# Binding the helix and strand of a ferredoxin domain

A glutamate projects from the target's helix, beside a hydrophobic strip that runs between a serine-bearing loop and an acidic strand. The target is a (2Fe-2S) ferredoxin domain-containing protein from the PVC group of bacteria. All structures and outcomes here come from a model's predictions, with nothing measured in a laboratory.

Target sequence: MGVKMTICIGSSCFARGNAENVKIVEDFIAQRGLSDELDIELSGGLCTNNCPDGPVVIVNEKIYKHVNADVMQEIMEHYFPRKRIEK

Starting binder: GVSPEEIEKAVKKIVKEKAKSDEFKNLVEKDINDKGLSDDLKELVDELANEVIDELGDDELSDEQKELIKLQVEAIVRLMKIKIKKELKKKG

Predicted structure:
Amino acid sequence: MGVKMTICIGSSCFARGNAENVKIVEDFIAQRGLSDELDIELSGGLCTNNCPDGPVVIVNEKIYKHVNADVMQEIMEHYFPRKRIEK
Amino acid sequence: GVSPEEIEKAVKKIVKEKAKSDEFKNLVEKDINDKGLSDDLKELVDELANEVIDELGDDELSDEQKELIKLQVEAIVRLMKIKIKKELKKKG
């Protein structure tokens, strides 16, 4: 039922923006009341200093690379679309 | 110097051990409706970041690495807060 998200806490991903991506996810969950819908895991094994693809976020085993703030927002809207907002 | 892998391991070790404590769970329960972190949780983030810095060696870390450690600890605490709130709703 829920969406599983793994956020890389490696130093390279954090320097490049996953710290901000965590705040985006937190805000999205709070604004929409999604605390039951998202299962978040933390992993350092996804990214080392050698990860040119960072920031990396995994959702339901799909790997998203180069996740900036705009991409993180799009990922959240993809998995939790706003079907009730028509305007 | 200290490698990014060593920093990551120390951060995960120290924060995961604290997250098992009743102290951490009680602070999160008090903070159930906050969008961000309460003052108590912010203080905990600083305490944990200092523990990581002490474990790795203050002399071995640049100011930039210390700032990165604080960001990593803060992010993990925010995510653990979400995870604990999910577990609380599962029981309630």

The 92-residue binder lays its fourth helix along that strip, forming salt bridges to the target's Glu26. Each mutant is built on the best design so far and compared with it. Mutations are always in the binder, and the residues they touch are the target's.

## The hydrophobic strip

The first mutant changes glutamate 8 to threonine, alanine 75 to glutamine, isoleucine 76 to methionine and isoleucine 82 to histidine. Glu8 grazes the loop; the others pack on Phe14, Val22, Leu42 and Ile29, among others. It ranks far lower, with no reliable pose. Polar groups at 75 and 82 may suit the strip poorly.

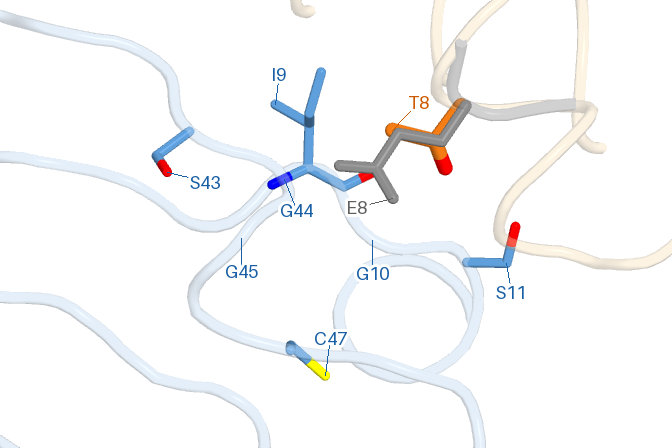
Glutamate 8 to threonine near Ile9 and Gly44, overlaid on the earlier pose, with the old side chain gray, the new orange and the target blue. Each close-up shows one of several predicted models, with close polar atoms joined by dashes; only those that persist from model to model count as bonds in the text.

Next come leucine 68 to tyrosine, leucine 79 to tyrosine and isoleucine 82 to serine, replacing contacts with Ser11, Leu42 and Ile29 respectively. This too ranks far lower and cannot be placed confidently. Tyrosine may crowd position 79, while serine offers little hydrophobic surface.

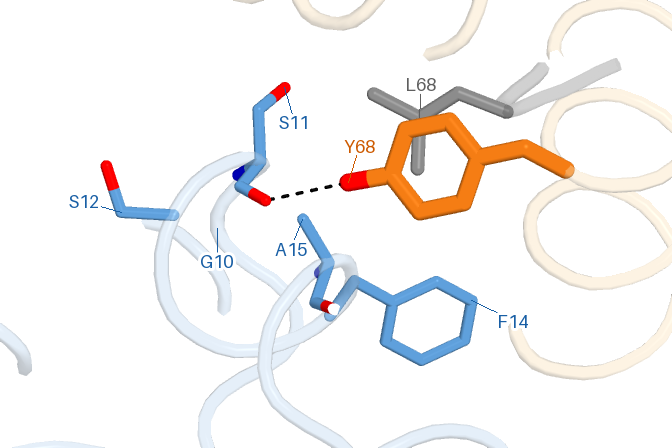
Leucine 68 to tyrosine beside the target's Ser11, Ser12 and Phe14.

Proline 4 to aspartate, alanine 75 to methionine and lysine 85 to valine follow. Pro4 brushes Ser11, Ala75 rests on Phe14 and Val22, and Lys85 has no steady partner. The mutant ranks higher and is kept. Met75 reaches Ile9, Ala15, Asn18, Ala19 and Val22, plausibly filling space that alanine leaves empty; the other new residues make no lasting contact.

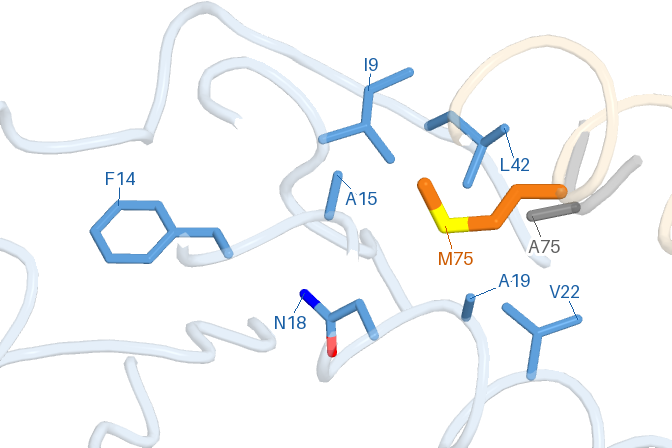
Alanine 75 to methionine among the target's Ile9, Ala19 and Val22.

Another mutant combines serine 3 to methionine, glutamate 8 to valine, lysine 12 to methionine and leucine 79 to valine. Ser3 is free, Glu8 and Lys12 skim the region around Ser43, and Leu79 touches Val22, Ile40 and Leu42. It ranks higher and carries forward. The pose shifts: Val79 keeps Ile40 and Leu42, Met12 meets Ile9, and the binder's Asp4 hydrogen-bonds to Ser11. Shedding charges beside the strip may help.

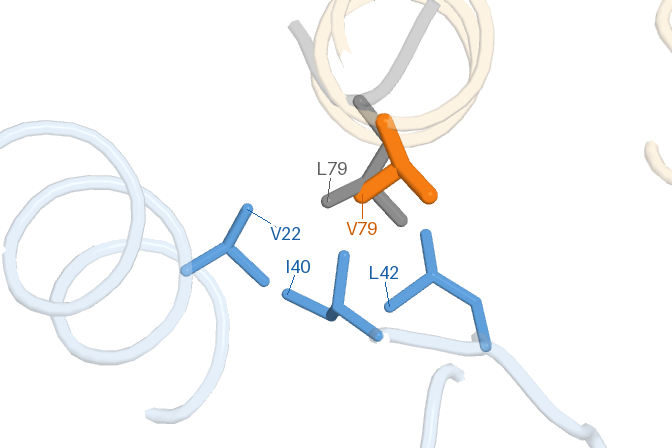
Leucine 79 to valine against the target's Val22, Ile40 and Leu42.

## The serine loop and adjoining helix

Aspartate 58 to alanine, leucine 71 to isoleucine and lysine 81 to arginine come next; only Leu71 has steady partners, Phe14 and Ala19. Ranking higher, this becomes the best design so far. Ile71 packs on Arg16, Arg81 pairs with Glu26, and the binder's Asp4 switches to Ser12. The added salt bridge is one possible cause.

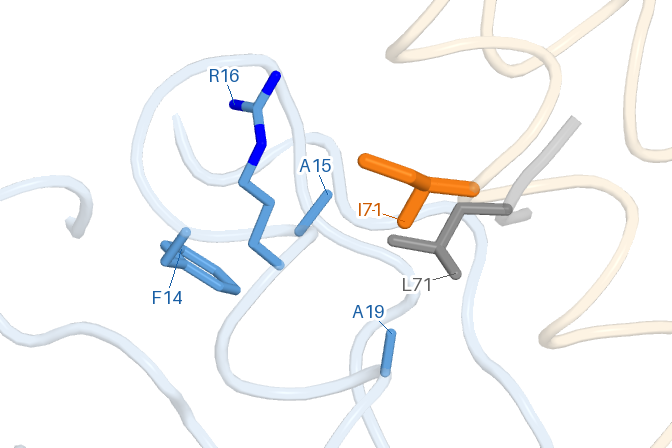
Leucine 71 to isoleucine near the target's Phe14, Arg16 and Ala19.

Valine 2 to serine, valine 11 to alanine and valine 52 to threonine, all with little or no target contact, accompany leucine 68 to phenylalanine, over Ser11 and Ser12. The result ranks higher and is adopted. Phe68 also covers Ala15, and the binder's Met12 now packs on Leu42. A flat ring probably suits these small loop residues.

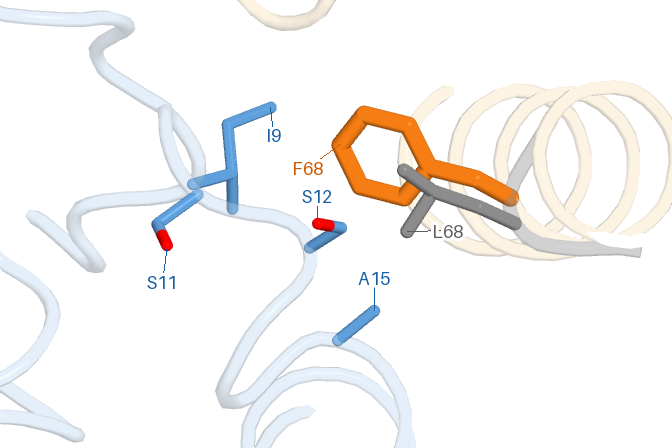
Leucine 68 to phenylalanine over the target's Ser11, Ser12 and Ala15.

The next mutant carries leucine 37 to phenylalanine, glutamine 72 to lysine, methionine 75 to leucine and isoleucine 76 to phenylalanine. Leu37 grazes Glu26, Gln72 grazes Ile9 and Ala15, Met75 spans Ile9 to Val22, and Ile76 touches Leu42. It ranks far lower. Leu75 and Phe76 add packing, but the binder's Asp4 loses Ser12, so extra bulk may displace the loop contact.

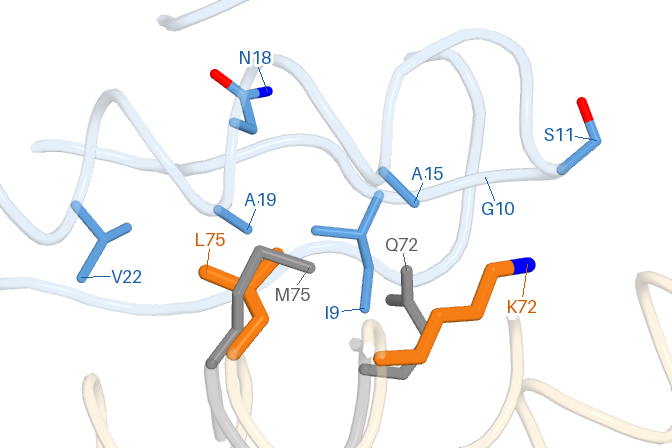
Methionine 75 to leucine and glutamine 72 to lysine near the target's Ile9, Ala15 and Val22.

## The acidic edge and central strip

Lysine 16 to arginine, at a position without steady contact, joins arginine 78 to tyrosine, lysine 83 to leucine and lysine 86 to isoleucine, whose originals pair with Glu26, Glu41 and Asp39. The mutant ranks far lower, its pose uncertain. Removing these salt bridges together is the likely cost.

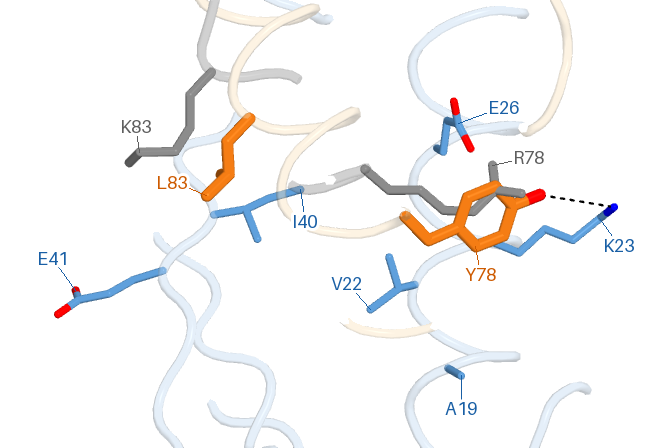
Arginine 78 to tyrosine and lysine 83 to leucine near the target's Glu26 and Glu41.

Valine 8 to phenylalanine, methionine 12 to tyrosine and lysine 86 to leucine alter contacts with Ile9, Leu42 and Asp39 respectively. This one ranks lower. Phe8 reaches the strand, Tyr12 only brushes Glu41, and Leu86 turns to Ile29, Leu34 and Leu38. That packing may not repay the lost charge pair.

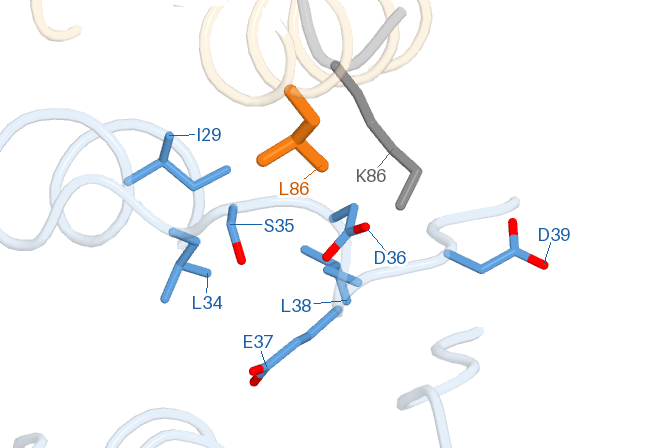
Lysine 86 to leucine near the target's Leu34, Leu38 and Asp39.

In glycine 36 to tyrosine, valine 79 to tyrosine and lysine 83 to phenylalanine, rings replace a faint Glu26 contact, packing on Ile40 and Leu42, and the Glu41 salt bridge. The design ranks far lower, and no convincing pose emerges. Crowding at 79 is again a suspect.

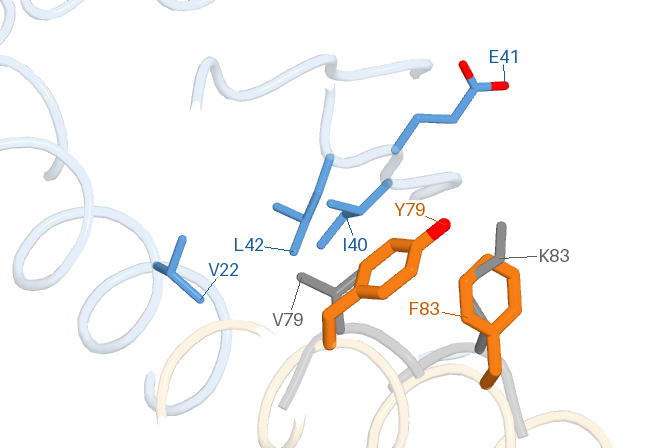
Valine 79 to tyrosine and lysine 83 to phenylalanine beside the target's Ile40, Glu41 and Leu42.

Aspartate 4 to tyrosine, methionine 75 to lysine and valine 79 to alanine change the Ser12 partner and the residues covering Val22 and Leu42. This combination ranks far lower, without a dependable pose. Lysine would put a charge into the hydrophobic strip, which is probably costly.

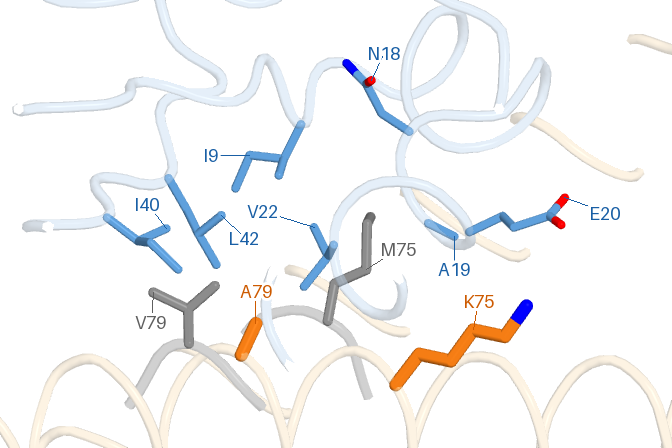
Methionine 75 to lysine and valine 79 to alanine facing the target's Ile9, Val22 and Leu42.

Glycine 36 to aspartate, isoleucine 76 to leucine, valine 85 to leucine and lysine 86 to leucine come together. Gly36 and Val85 graze Glu26 and Ser35, Ile76 touches Leu42, and Lys86 pairs with Asp39. The mutant ranks far lower. Asp36 brings like charge near Glu26, and the bridges to Asp39 and Glu41 disappear, suggesting a poorer electrostatic match.

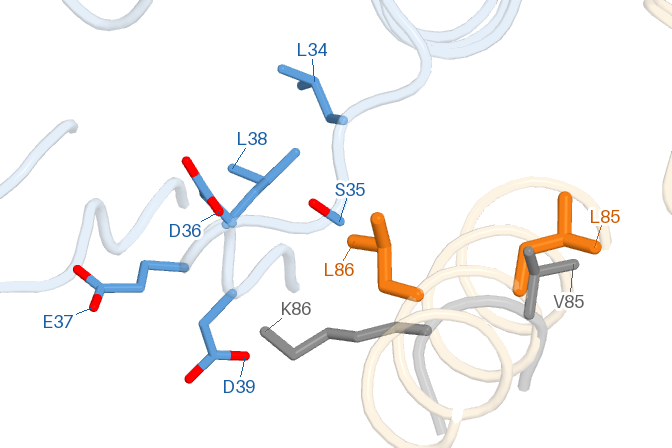
Lysine 86 to leucine and valine 85 to leucine near the target's Ser35, Leu38 and Asp39.

Next are methionine 12 to leucine, lysine 16 to glutamate and arginine 78 to asparagine. Met12 touches Leu42, Lys16 is free, and Arg78 lies along Val22 and Lys23 to pair with Glu26. These rank far lower. Leu12 leaves Leu42, and Asn78 hydrogen-bonds to Glu26, probably a poor substitute for arginine's charge and reach.

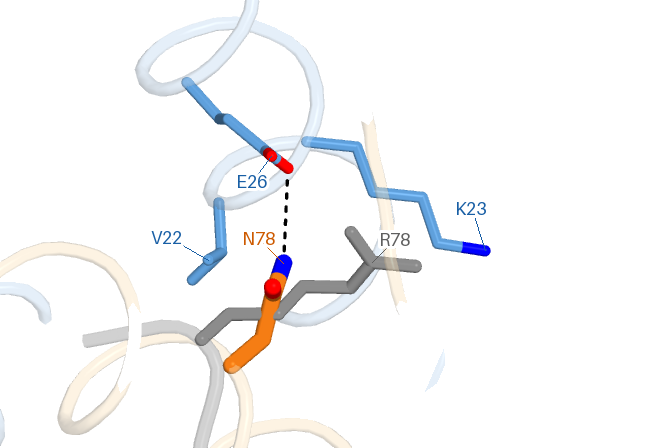
Arginine 78 to asparagine beside the target's Val22, Lys23 and Glu26.

Isoleucine 71 to serine, valine 79 to isoleucine and isoleucine 82 to arginine affect packing on Ala15 and Arg16, on Leu42, and on Ile29. The design ranks far lower. Its pose shifts: Ser71 loses contact, Ile79 adds Val22, and Arg82 leaves Ile29 for the backbone of Ser35 and Leu38. Lost hydrophobic cover may explain the drop.

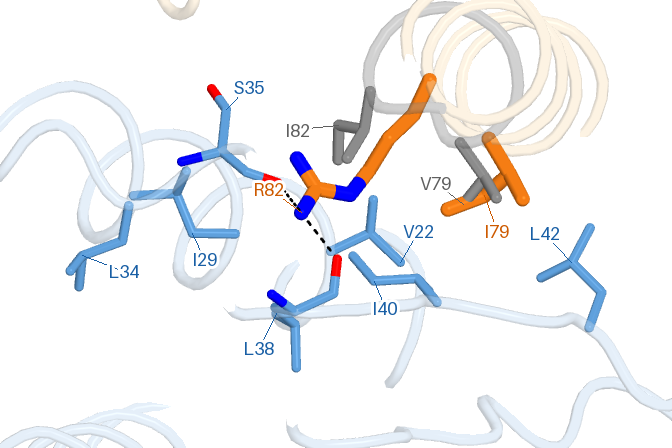
Isoleucine 82 to arginine and valine 79 to isoleucine near the target's Ile29, Leu38 and Ile40.

## The loop and strand ends

One mutant brings aspartate 4 to glutamate, isoleucine 71 to valine, glutamine 72 to alanine and methionine 75 to alanine. The originals respectively bond to Ser12, pack on Arg16, graze Ile9 and span the strip. It ranks lower. Glu4 and Val71 keep their partners, but Ala75 retains only Ala19, supporting a role for methionine's reach.

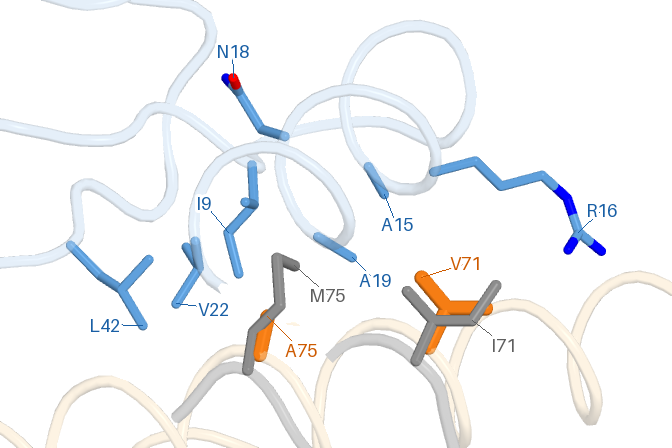
Methionine 75 to alanine and isoleucine 71 to valine near the target's Arg16, Ala19 and Val22.

With phenylalanine 68 to tryptophan, glutamine 72 to asparagine and lysine 83 to isoleucine, the loop cover, a faint Ile9 contact and the Glu41 partner all change. The result ranks lower. Trp68 extends to Arg16, which loses its bridge to the binder's Glu67, and Ile83 merely brushes Ile40. Either lost charge pair could matter.

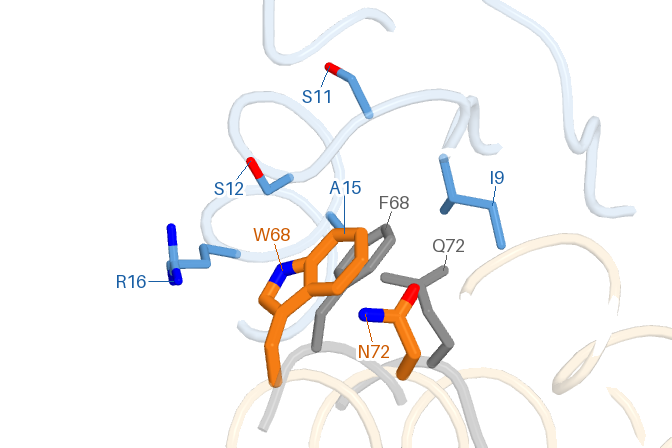
Phenylalanine 68 to tryptophan and glutamine 72 to asparagine near the target's Ser12, Ala15 and Arg16.

Aspartate 4 to glutamate returns with lysine 35 to glutamate and lysine 83 to alanine. Asp4 bonds to Ser12, Lys35 skims Ala30 and Gln31, and Lys83 holds Glu41 and the Ile40 backbone. This ranks lower. Glu4 preserves its bonds, so suspicion falls on Ala83, now out of contact, and Glu35, near Glu26 and Asp27.

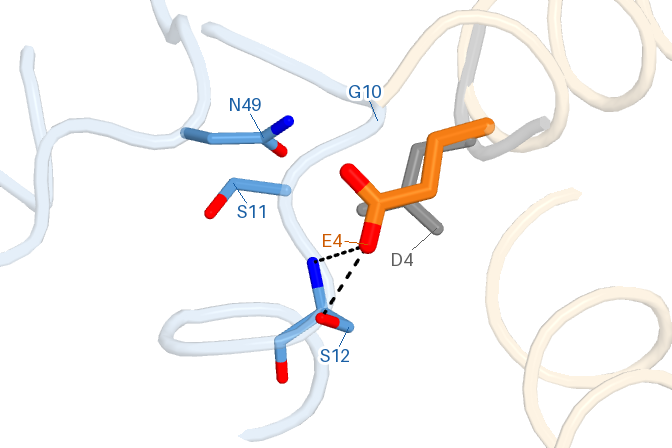
Aspartate 4 to glutamate beside the target's Ser11 and Ser12.

Methionine 12 to histidine, lysine 35 to phenylalanine, valine 85 to glutamine and lysine 86 to asparagine follow. Met12 touches Leu42, Lys35 and Val85 graze Ala30 and Ser35, and Lys86 pairs with Asp39. The mutant ranks far lower. His12 keeps Leu42, Phe35 packs on Ala30, and Asn86 trades the salt bridge for backbone hydrogen bonds. The contacts only partly explain so large a fall.

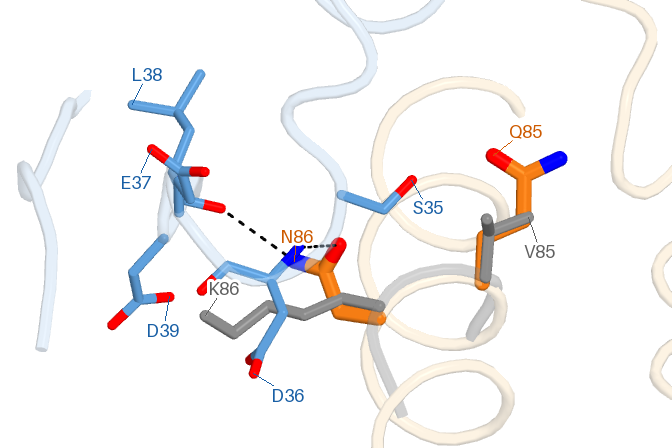
Lysine 86 to asparagine and valine 85 to glutamine near the target's Asp36, Leu38 and Asp39.

Aspartate 4 to glutamate, lysine 35 to alanine and phenylalanine 68 to leucine alter the Ser12 bonds, a faint Ala30 contact and the loop cover. The design ranks lower. Glu4 only packs on Ser11, Leu68 keeps only Ser12, and the binder's Glu67 loses Arg16, suggesting a looser hold on the loop.

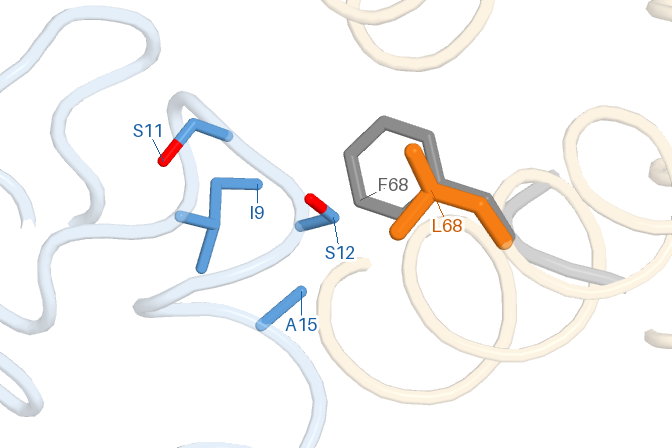
Phenylalanine 68 to leucine over the target's Ser11, Ser12 and Ala15.

## What this target wants

The best design overall is the mutant that introduces Phe68, with the mutations kept before it. It ranks far higher than the start and has a confident predicted interface.

Final binder: GSMDEEIVKAAMKIVKEKAKSDEFKNLVEKDINDKGLSDDLKELVDELANETIDELGADELSDEQKEFIKIQVEMIVRVMRIKIVKELKKKG

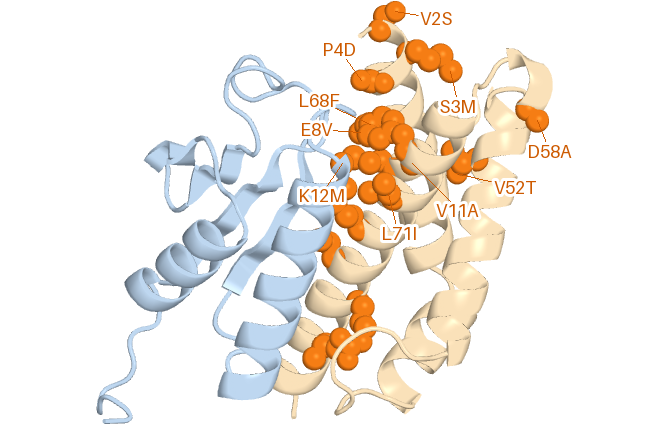
The final complex, with the target pale blue, the binder pale orange and side chains that differ from the start as orange spheres.

Because mutations always come in groups, each preference is an inference. The predictions favor a hydrophobic center on the binder: long, flexible Met75 across the target's Ile9, Ala19 and Val22, with compact Ile76, Val79 and Ile82 over Leu42, Ile40 and Ile29. The binder's Val8 and Met12 flank that center.

At the target's loop and adjoining helix, they favor Asp4 bonding to Ser12, Phe68 and Ile71 covering Ala15, and Glu67 pairing with Arg16. Along the acidic edge they favor long, positive side chains: Arg78 and Arg81 for the target's Glu26, Lys83 for Glu41, and Lys86 for Asp39.

They weigh against polar or charged residues at binder positions 75 and 82, tyrosine at 79, acids near the target's Glu26, and trading the edge's salt bridges for extra packing.